Designing a nanobody against a bacterial DUF721 domain

How does a protein loop grip a surface where greasy side chains lie among amides, hydroxyls and charges? Covering the nonpolar parts is favorable, but any polar group stripped of water needs a new partner. That is the problem posed by this largely helical site on a bacterial DUF721 domain-containing protein.

The target sequence: MGRPPKHIGETLRTVIKDLGFEKKLAQVRLVRQWPEIVGENIANISQAERVYEDILYVKVKSATWRTELLFQKRTIMQRIENTIGKNIITDIRFH

The starting nanobody: EVQLVESGGGLVQPGGSLRLSCTASGMISSLFTMGWYRQAPGNQRELAATILSLGSTKYADSVKGRFTISRDKNTVYLQMNSLKPEDTAVYYCHLRQVVSDDSVADYWGQGTQVTVSS

This is the structural model for those sequences.
């Protein structure tokens, strides 16, 4: 009673590689779609710059806006999960 | 200048329900917190429920499962179910918002009385 072990092994390796590419593509999409995720008004005072080591870096217009955006971080993380996908980033850094 | 107008208070029997509303007149920022604080005679004003501009909600433990906060544009609602005499208080609408690159402001309504009594 045999499984097709050679096909399964190759399929698993391909899935892992594809998941790696999908995550990187999702991170690029996250940066591009920042205005859709947070809304136009927040996008006017902030800019997603890049994801590095699974952290999204967001430039914010002022320290006041940065402090208030920090209060909303958990909600923003949830919106990213709902819009882009789960496990795309581990944190957001506002600077 | 922003002004907050509350309505919906009144007298209700234990186990009853009330729905409070609060409308902010004037400009509301893109980043804000709105909600309800309450104050019984002789007590400090305490949080009942808040909603963040991006949609998160937070409730005091004493009202969890009984109160629901929601928002439609500049109006926030507090649905209060299964009311108890302990919920008797003046309920104040609160808005905290970024008003400039350098400042945050807090605004308070005048309060609406909620009385839960037989």
């Amino acid at each position: 009673m045999g499984r097709p072990p050679k096909h399964i092994g190759e399929t698993l390796r391909t899935v892992i590689k594809d998941l790696g590419f999908e995550k990187k593509l999702a991170q690029v999409r996250l940066v591009r779609q920042w205005p859709e995720i947070v809304g136009e008004n927040i996008a006017n005072i902030s800019q997603a710059e890049r994801v590095y080591e699974d952290i999204l870096y967001v430039k914010v217009k002022s320290a006041t806006w940065r402090t208030e955006l920090l209060f909303q971080k958990r909600t923003i993380m949830q919106r990213i999960e709902n819009t882009i996908g789960k496990n795309i980033i581990t944190d957001i850094r506002f600077h | 200048e922003v002004q907050l107008v509350e309505s919906g208070g009144g007298l209700v029997q234990p186990g009853g329900s009330l729905r409070l509303s609060c409308t902010a007149s004037g400009m509301i920022s893109s980043l804000f917190t709105m909600g309800w604080y309450r104050q019984a005679p002789g007590n400090q004003r305490e949080l009942a429920a808040t909603i963040l501009s991006l949609g998160s909600t937070k409730y005091a433990d004493s009202v969890k499962g009984r109160f629901t906060i929601s928002r439609d544009k500049n109006t926030v609602y507090l649905q209060m179910n299964s009311l108890k005499p302990e919920d008797t208080a003046v309920y104040y609408c609160h808005l905290r918002q970024v008003v400039s690159d350098d400042s945050v402001a807090d605004y308070w309504g005048q309060g609406t009385q909620v009385t839960v009594s037989s």

All structures and binding effects here are inferred by computation, and none has been observed in an experiment. Residues are numbered sequentially along each chain, without an antibody numbering scheme. Every mutation is in the nanobody, and each variant is compared with the template, the best design up to that point.

What happens if Leu54, in CDR2, is changed to Thr? The mutation is predicted to be very harmful. Leucine lies against the target's Ile42, Gln72, Thr75, Ile76 and Arg79, while its backbone hydrogen-bonds to Gln72 and Arg79. With threonine, no reliable binding arrangement emerges. The shorter, more polar side chain probably cannot fill this partly greasy patch, and the starting design remains the template.

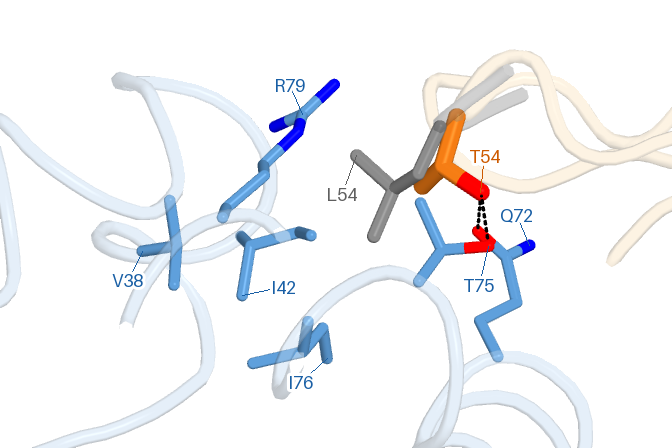
Leu54 to Thr near target Ile42, Ile76 and Arg79, with the old side chain gray, the new one orange and target residues blue. The close-ups each come from a single predicted structure, whose polar contacts are dashed; the text goes by what most predictions agree on, which may be fewer bonds.

How about a pair in CDR1, Leu31 to Pro and Phe32 to Leu? This brings a large predicted gain and becomes the template. Before, Leu31 covered the target's Ile42, Trp65, Glu68, Leu69 and Gln72, while Phe32 only grazed Gln72. Now the nanobody shifts: Leu32 rests on Trp65 and Glu68, and the Pro31 backbone hydrogen-bonds to the target's Asn41.

The binder's Ser30 and Ser53 also gain hydrogen bonds to Asn41, and Ser53 meets Trp65. In exchange, its Leu52 and Ser53 let go of Gln72, and its Arg96 loses a salt bridge to Glu68. The new seating seems worth that price, though neither mutation can be credited alone.

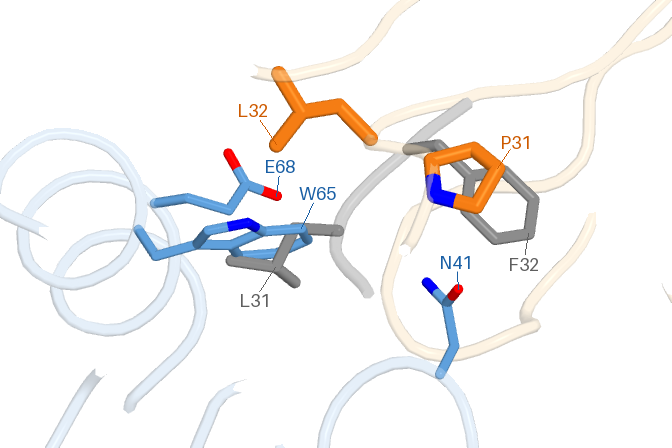
Leu31 to Pro and Phe32 to Leu near target Asn41, Trp65 and Glu68, with the old binder laid onto the new pose.

What follows from Pro31 to Ile together with Leu32 to Phe? The variant is far inferior by the score and is set aside. Ile31 covers the target's Ile42, Trp65, Glu68 and Leu69, and Phe32 skims Gln72, much as at the start. The salt bridge and Gln72 contacts return, but the hydrogen bonds to Asn41 vanish. This suggests that the arrangement around Asn41 is worth more than the salt bridge.

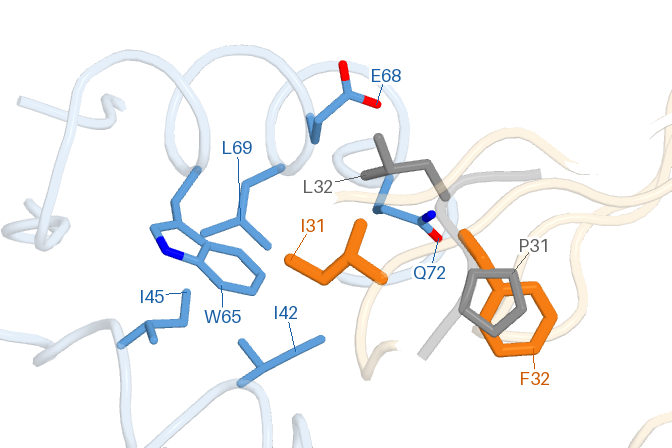
Pro31 to Ile and Leu32 to Phe near target Ile42, Trp65 and Glu68, with the old binder laid onto the new pose.

Suppose we combine Leu32 to Tyr with Val98 to Lys, in CDR3? Together they are predicted to diminish binding sharply. In the template both residues touch the target's Trp65, with Val98 also against Thr64, but the variant has no dependable pose. Either the bulky ring or the new charge could be responsible, and neither is kept.

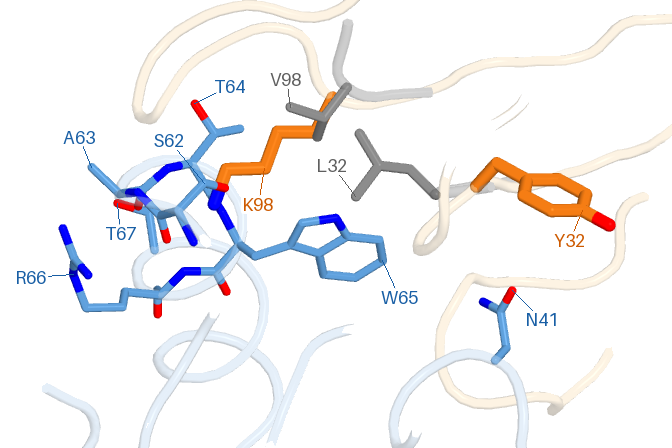
Leu32 to Tyr and Val98 to Lys near target Thr64 and Trp65, with the variant laid onto the template's pose.

Where does Leu54 to Arg lead? To a large predicted loss, so leucine stays. Its patch on the target now includes Val38 as well as Ile42 and Ile76, and the arginine variant finds no convincing place to sit. A positive charge is plausibly unwelcome among these hydrocarbons and beside the target's own Arg79.

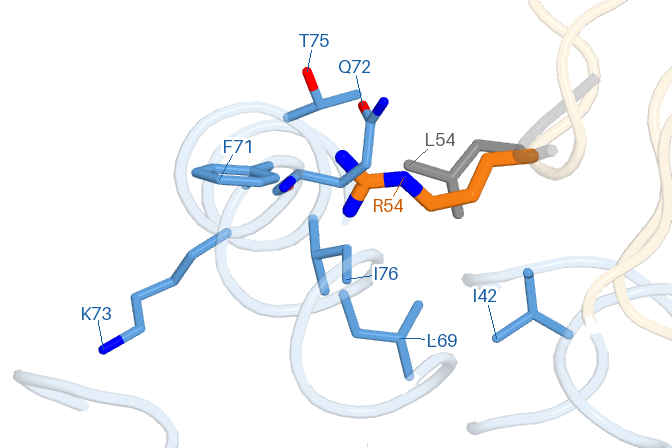
Leu54 to Arg near target Ile42, Gln72 and Ile76, with the variant laid onto the template's pose.

And Leu32 to Tyr on its own? It is predicted to be severely damaging and is dropped. Leucine's fit against the target's Trp65 and Glu68 gives way to an uncertain complex. Tyrosine alone is thus enough to account for the earlier pair's loss, leaving Lys98 unjudged. Since phenylalanine here accompanies the poorer seating, an aromatic ring may be too large for this spot.

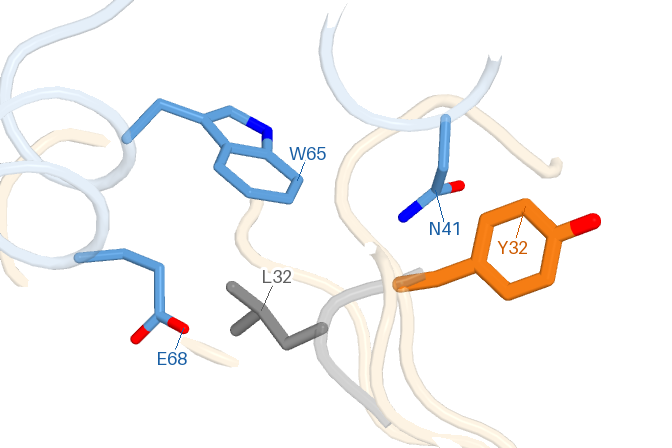
Leu32 to Tyr near target Asn41, Trp65 and Glu68, with the variant laid onto the template's pose.

What of Ser30 to Glu with Ser53 to Met? The pair is predicted to be very harmful, and the template stands. Ser30 hydrogen-bonds to the backbone of the target's Asn41, while Ser53 bonds to Glu68 and, through its own backbone, to Asn41. Both lie against Trp65. The variant cannot be placed with confidence, perhaps because longer side chains crowd these spaces, though the blame cannot be divided.

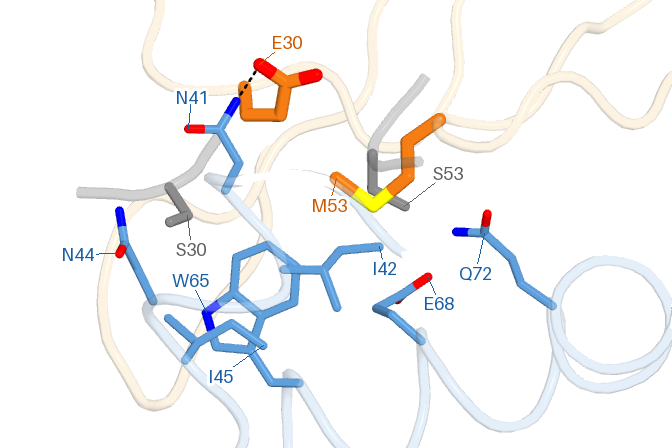
Ser30 to Glu and Ser53 to Met near target Asn41, Trp65 and Glu68.

How does Pro31 to Thr fare? It is predicted to boost binding, and this variant becomes the template. Both residues make a backbone hydrogen bond to the target's Asn41, so the contacts do not explain the gain. Threonine may let the loop relax by removing proline's ring constraint, but that is conjecture.

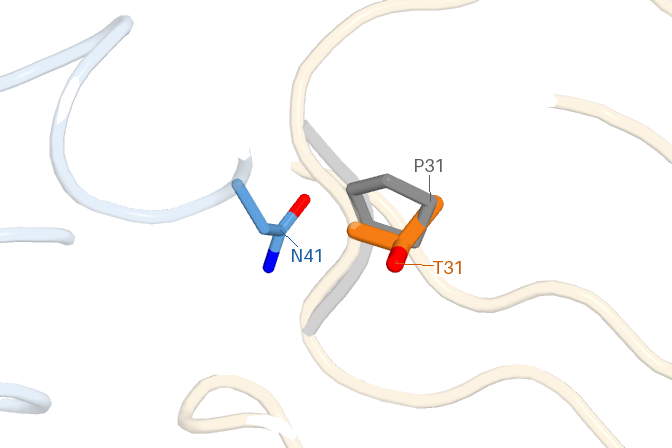
Pro31 to Thr beside target Asn41.

What does Ser53 to Gln do? The result is a large predicted loss, and serine is retained. Serine tucks against the target's Trp65 while bonding to Asn41 and Glu68, whereas glutamine yields no trustworthy pose. An amide can form hydrogen bonds too, so the likelier difficulty is its extra length.

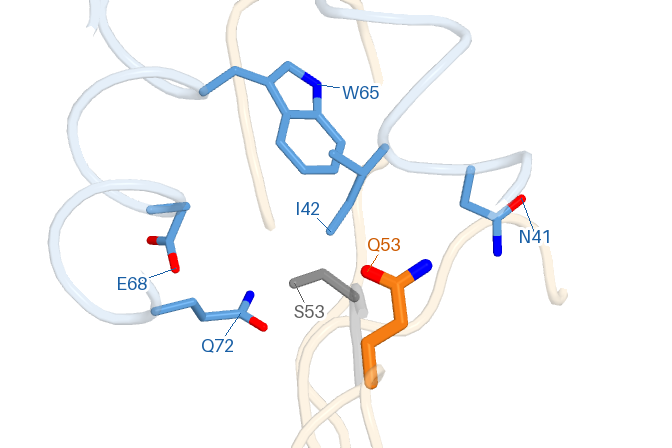
Ser53 to Gln near target Asn41, Trp65 and Glu68.

Now take Leu54 to Tyr with Asp102 to Leu, in CDR3: what should we expect? By the score this variant is far inferior, and it goes no further. It replaces both the leucine on the target's hydrophobic patch and an aspartate that hydrogen-bonds to the target's Ser62, Ala63 and Thor64 region. No credible complex remains. The ring may fit poorly, and leucine's side chain cannot hydrogen-bond, but the two effects are not separated.

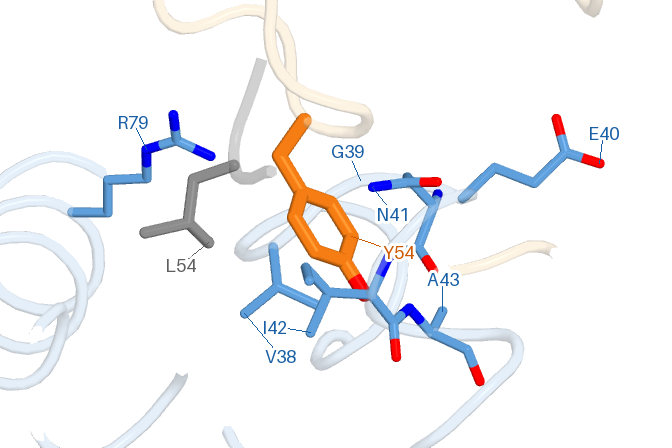
Leu54 to Tyr near target Val38, Ile42 and Arg79, with the variant laid onto the template's pose.

What about Gly55 to Asp, in CDR2, with Val104 to Thr, in CDR3? These are predicted to be harmful and are not adopted. Both sit at the margin: Gly55 brushes the target's Arg79, Asp55 brushes Gly39 and Asn41, and either residue at 104 just reaches Thr64. The binder's Asp102 loses hydrogen bonds to the target's Ser62, Ala63 and Thr64, while its Asp101 gains bonds to the latter two. That exchange does not clearly explain the loss, and glycine's flexibility may matter.

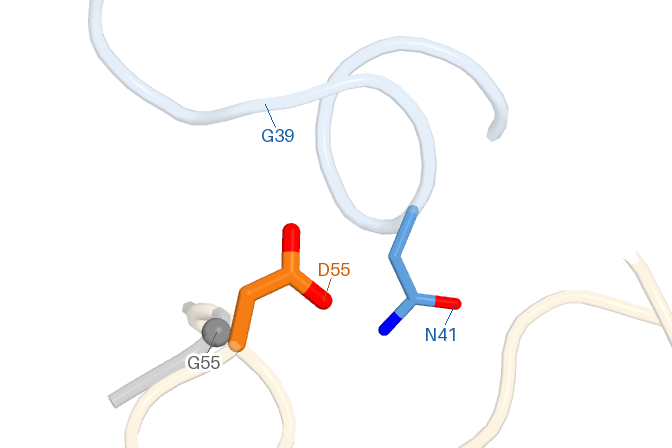
Gly55 to Asp near target Gly39 and Asn41.

How is Leu54 to Asp received, with the target's Arg79 nearby? It is predicted to be severely damaging, so the template holds. Leucine's packing against Val38, Ile42 and Ile76 is replaced by no well-defined pose. With threonine, arginine and aspartate all losing, this patch seems to need nonpolar bulk more than either charge.

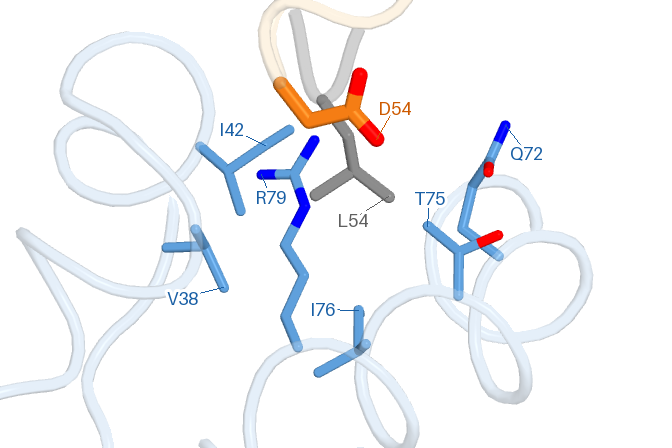
Leu54 to Asp near target Val38, Ile42, Ile76 and Arg79, with the variant laid onto the template's pose.

What comes of Ser30 to Met? A steep predicted loss, and the mutation is discarded. Serine touches the target's Ile45 and Trp65, which might seem to invite a greasy residue, but it also bonds to the Asn41 backbone. Methionine leaves the binding mode unresolved, probably because it adds bulk and removes the hydroxyl.

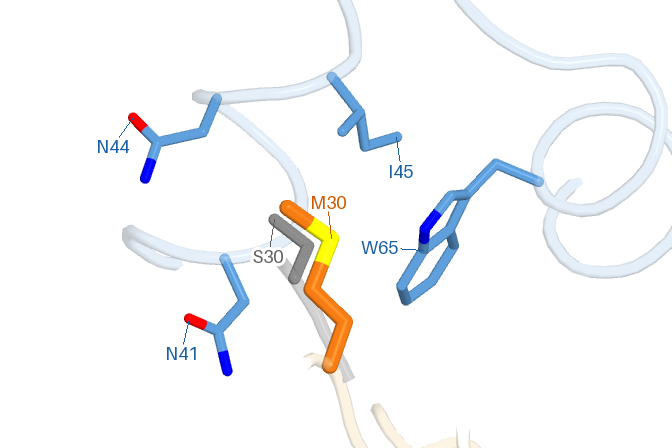
Ser30 to Met near target Asn41, Ile45 and Trp65.

Is the answer different for Ser30 to Leu? No, this too is predicted to diminish binding greatly, and Ser30 stays. Again the fit against the target's Asn41, Ile45 and Trp65 gives way to an unreliable pose. Every replacement tried here is larger and lacks a hydroxyl, so size, hydrogen bonding or both could be decisive.

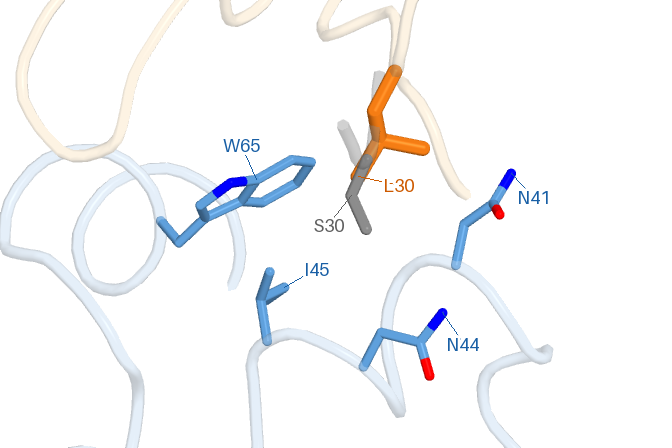
Ser30 to Leu near target Asn41, Ile45 and Trp65.

What if Ser53 to Lys is paired with Leu54 to Tyr? The combination is predicted to be very harmful and is left behind. Lysine could in principle pair with the target's Glu68, as serine does by a hydrogen bond, yet no secure pose appears. Enlarging Ser53 and disturbing Leu54's packing are both plausible causes.

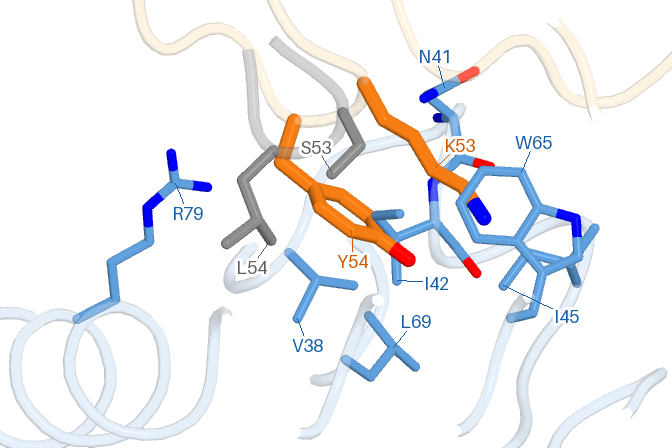
Ser53 to Lys and Leu54 to Tyr near target Asn41, Ile42 and Trp65, with the variant laid onto the template's pose.

What is the effect of Asp102 to Tyr? It is predicted to be tolerated, with essentially no change, so the template is kept. Aspartate's hydrogen bonds to the target's Ser62, Ala63 and Thr64 disappear, and tyrosine simply leans on Ala63. The binder's neighboring Asp101 moves against Ser62 and bonds to the backbone of Ala63 and Thr64, which may compensate.

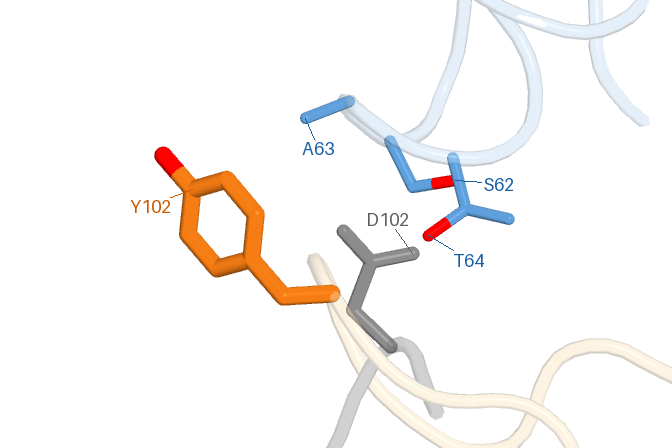
Asp102 to Tyr near target Ser62, Ala63 and Thr64.

The best design overall therefore differs from the start by Leu31 to Thr and Phe32 to Leu. It is far superior by the score, and its interface is predicted with confidence.

Its sequence: EVQLVESGGGLVQPGGSLRLSCTASGMISSTLTMGWYRQAPGNQRELAATILSLGSTKYADSVKGRFTISRDKNTVYLQMNSLKPEDTAVYYCHLRQVVSDDSVADYWGQGTQVTVSS

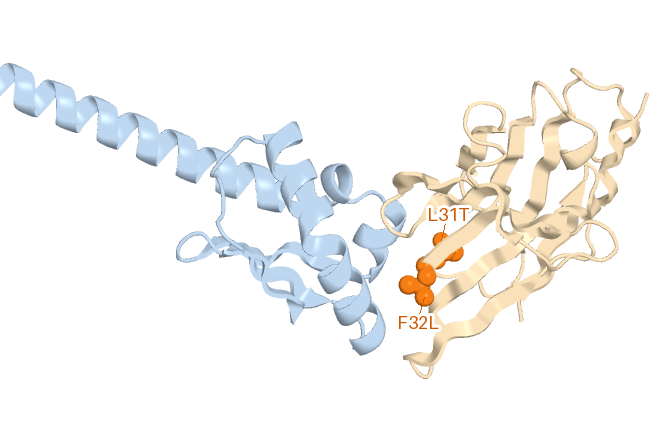
The final complex, with the target pale blue, the binder pale orange and side chains that differ from the start as orange spheres.

So what does this target want? The predictions favor a medium-sized aliphatic residue, Leu54, on the target's Val38, Ile42 and Ile76, and another, Leu32, against its Trp65 and Glu68. They favor small hydroxyl side chains at binder positions 30 and 53, and threonine at 31, whose backbone joins them in hydrogen bonding to the target's Asn41. In CDR3, Val98 covers the target's Thr64 and Trp65, while Asp102 bonds around Ser62 to Thr64 but appears replaceable by tyrosine. They disfavor polar or charged side chains at 54, aromatic rings at 32, and longer replacements for either serine.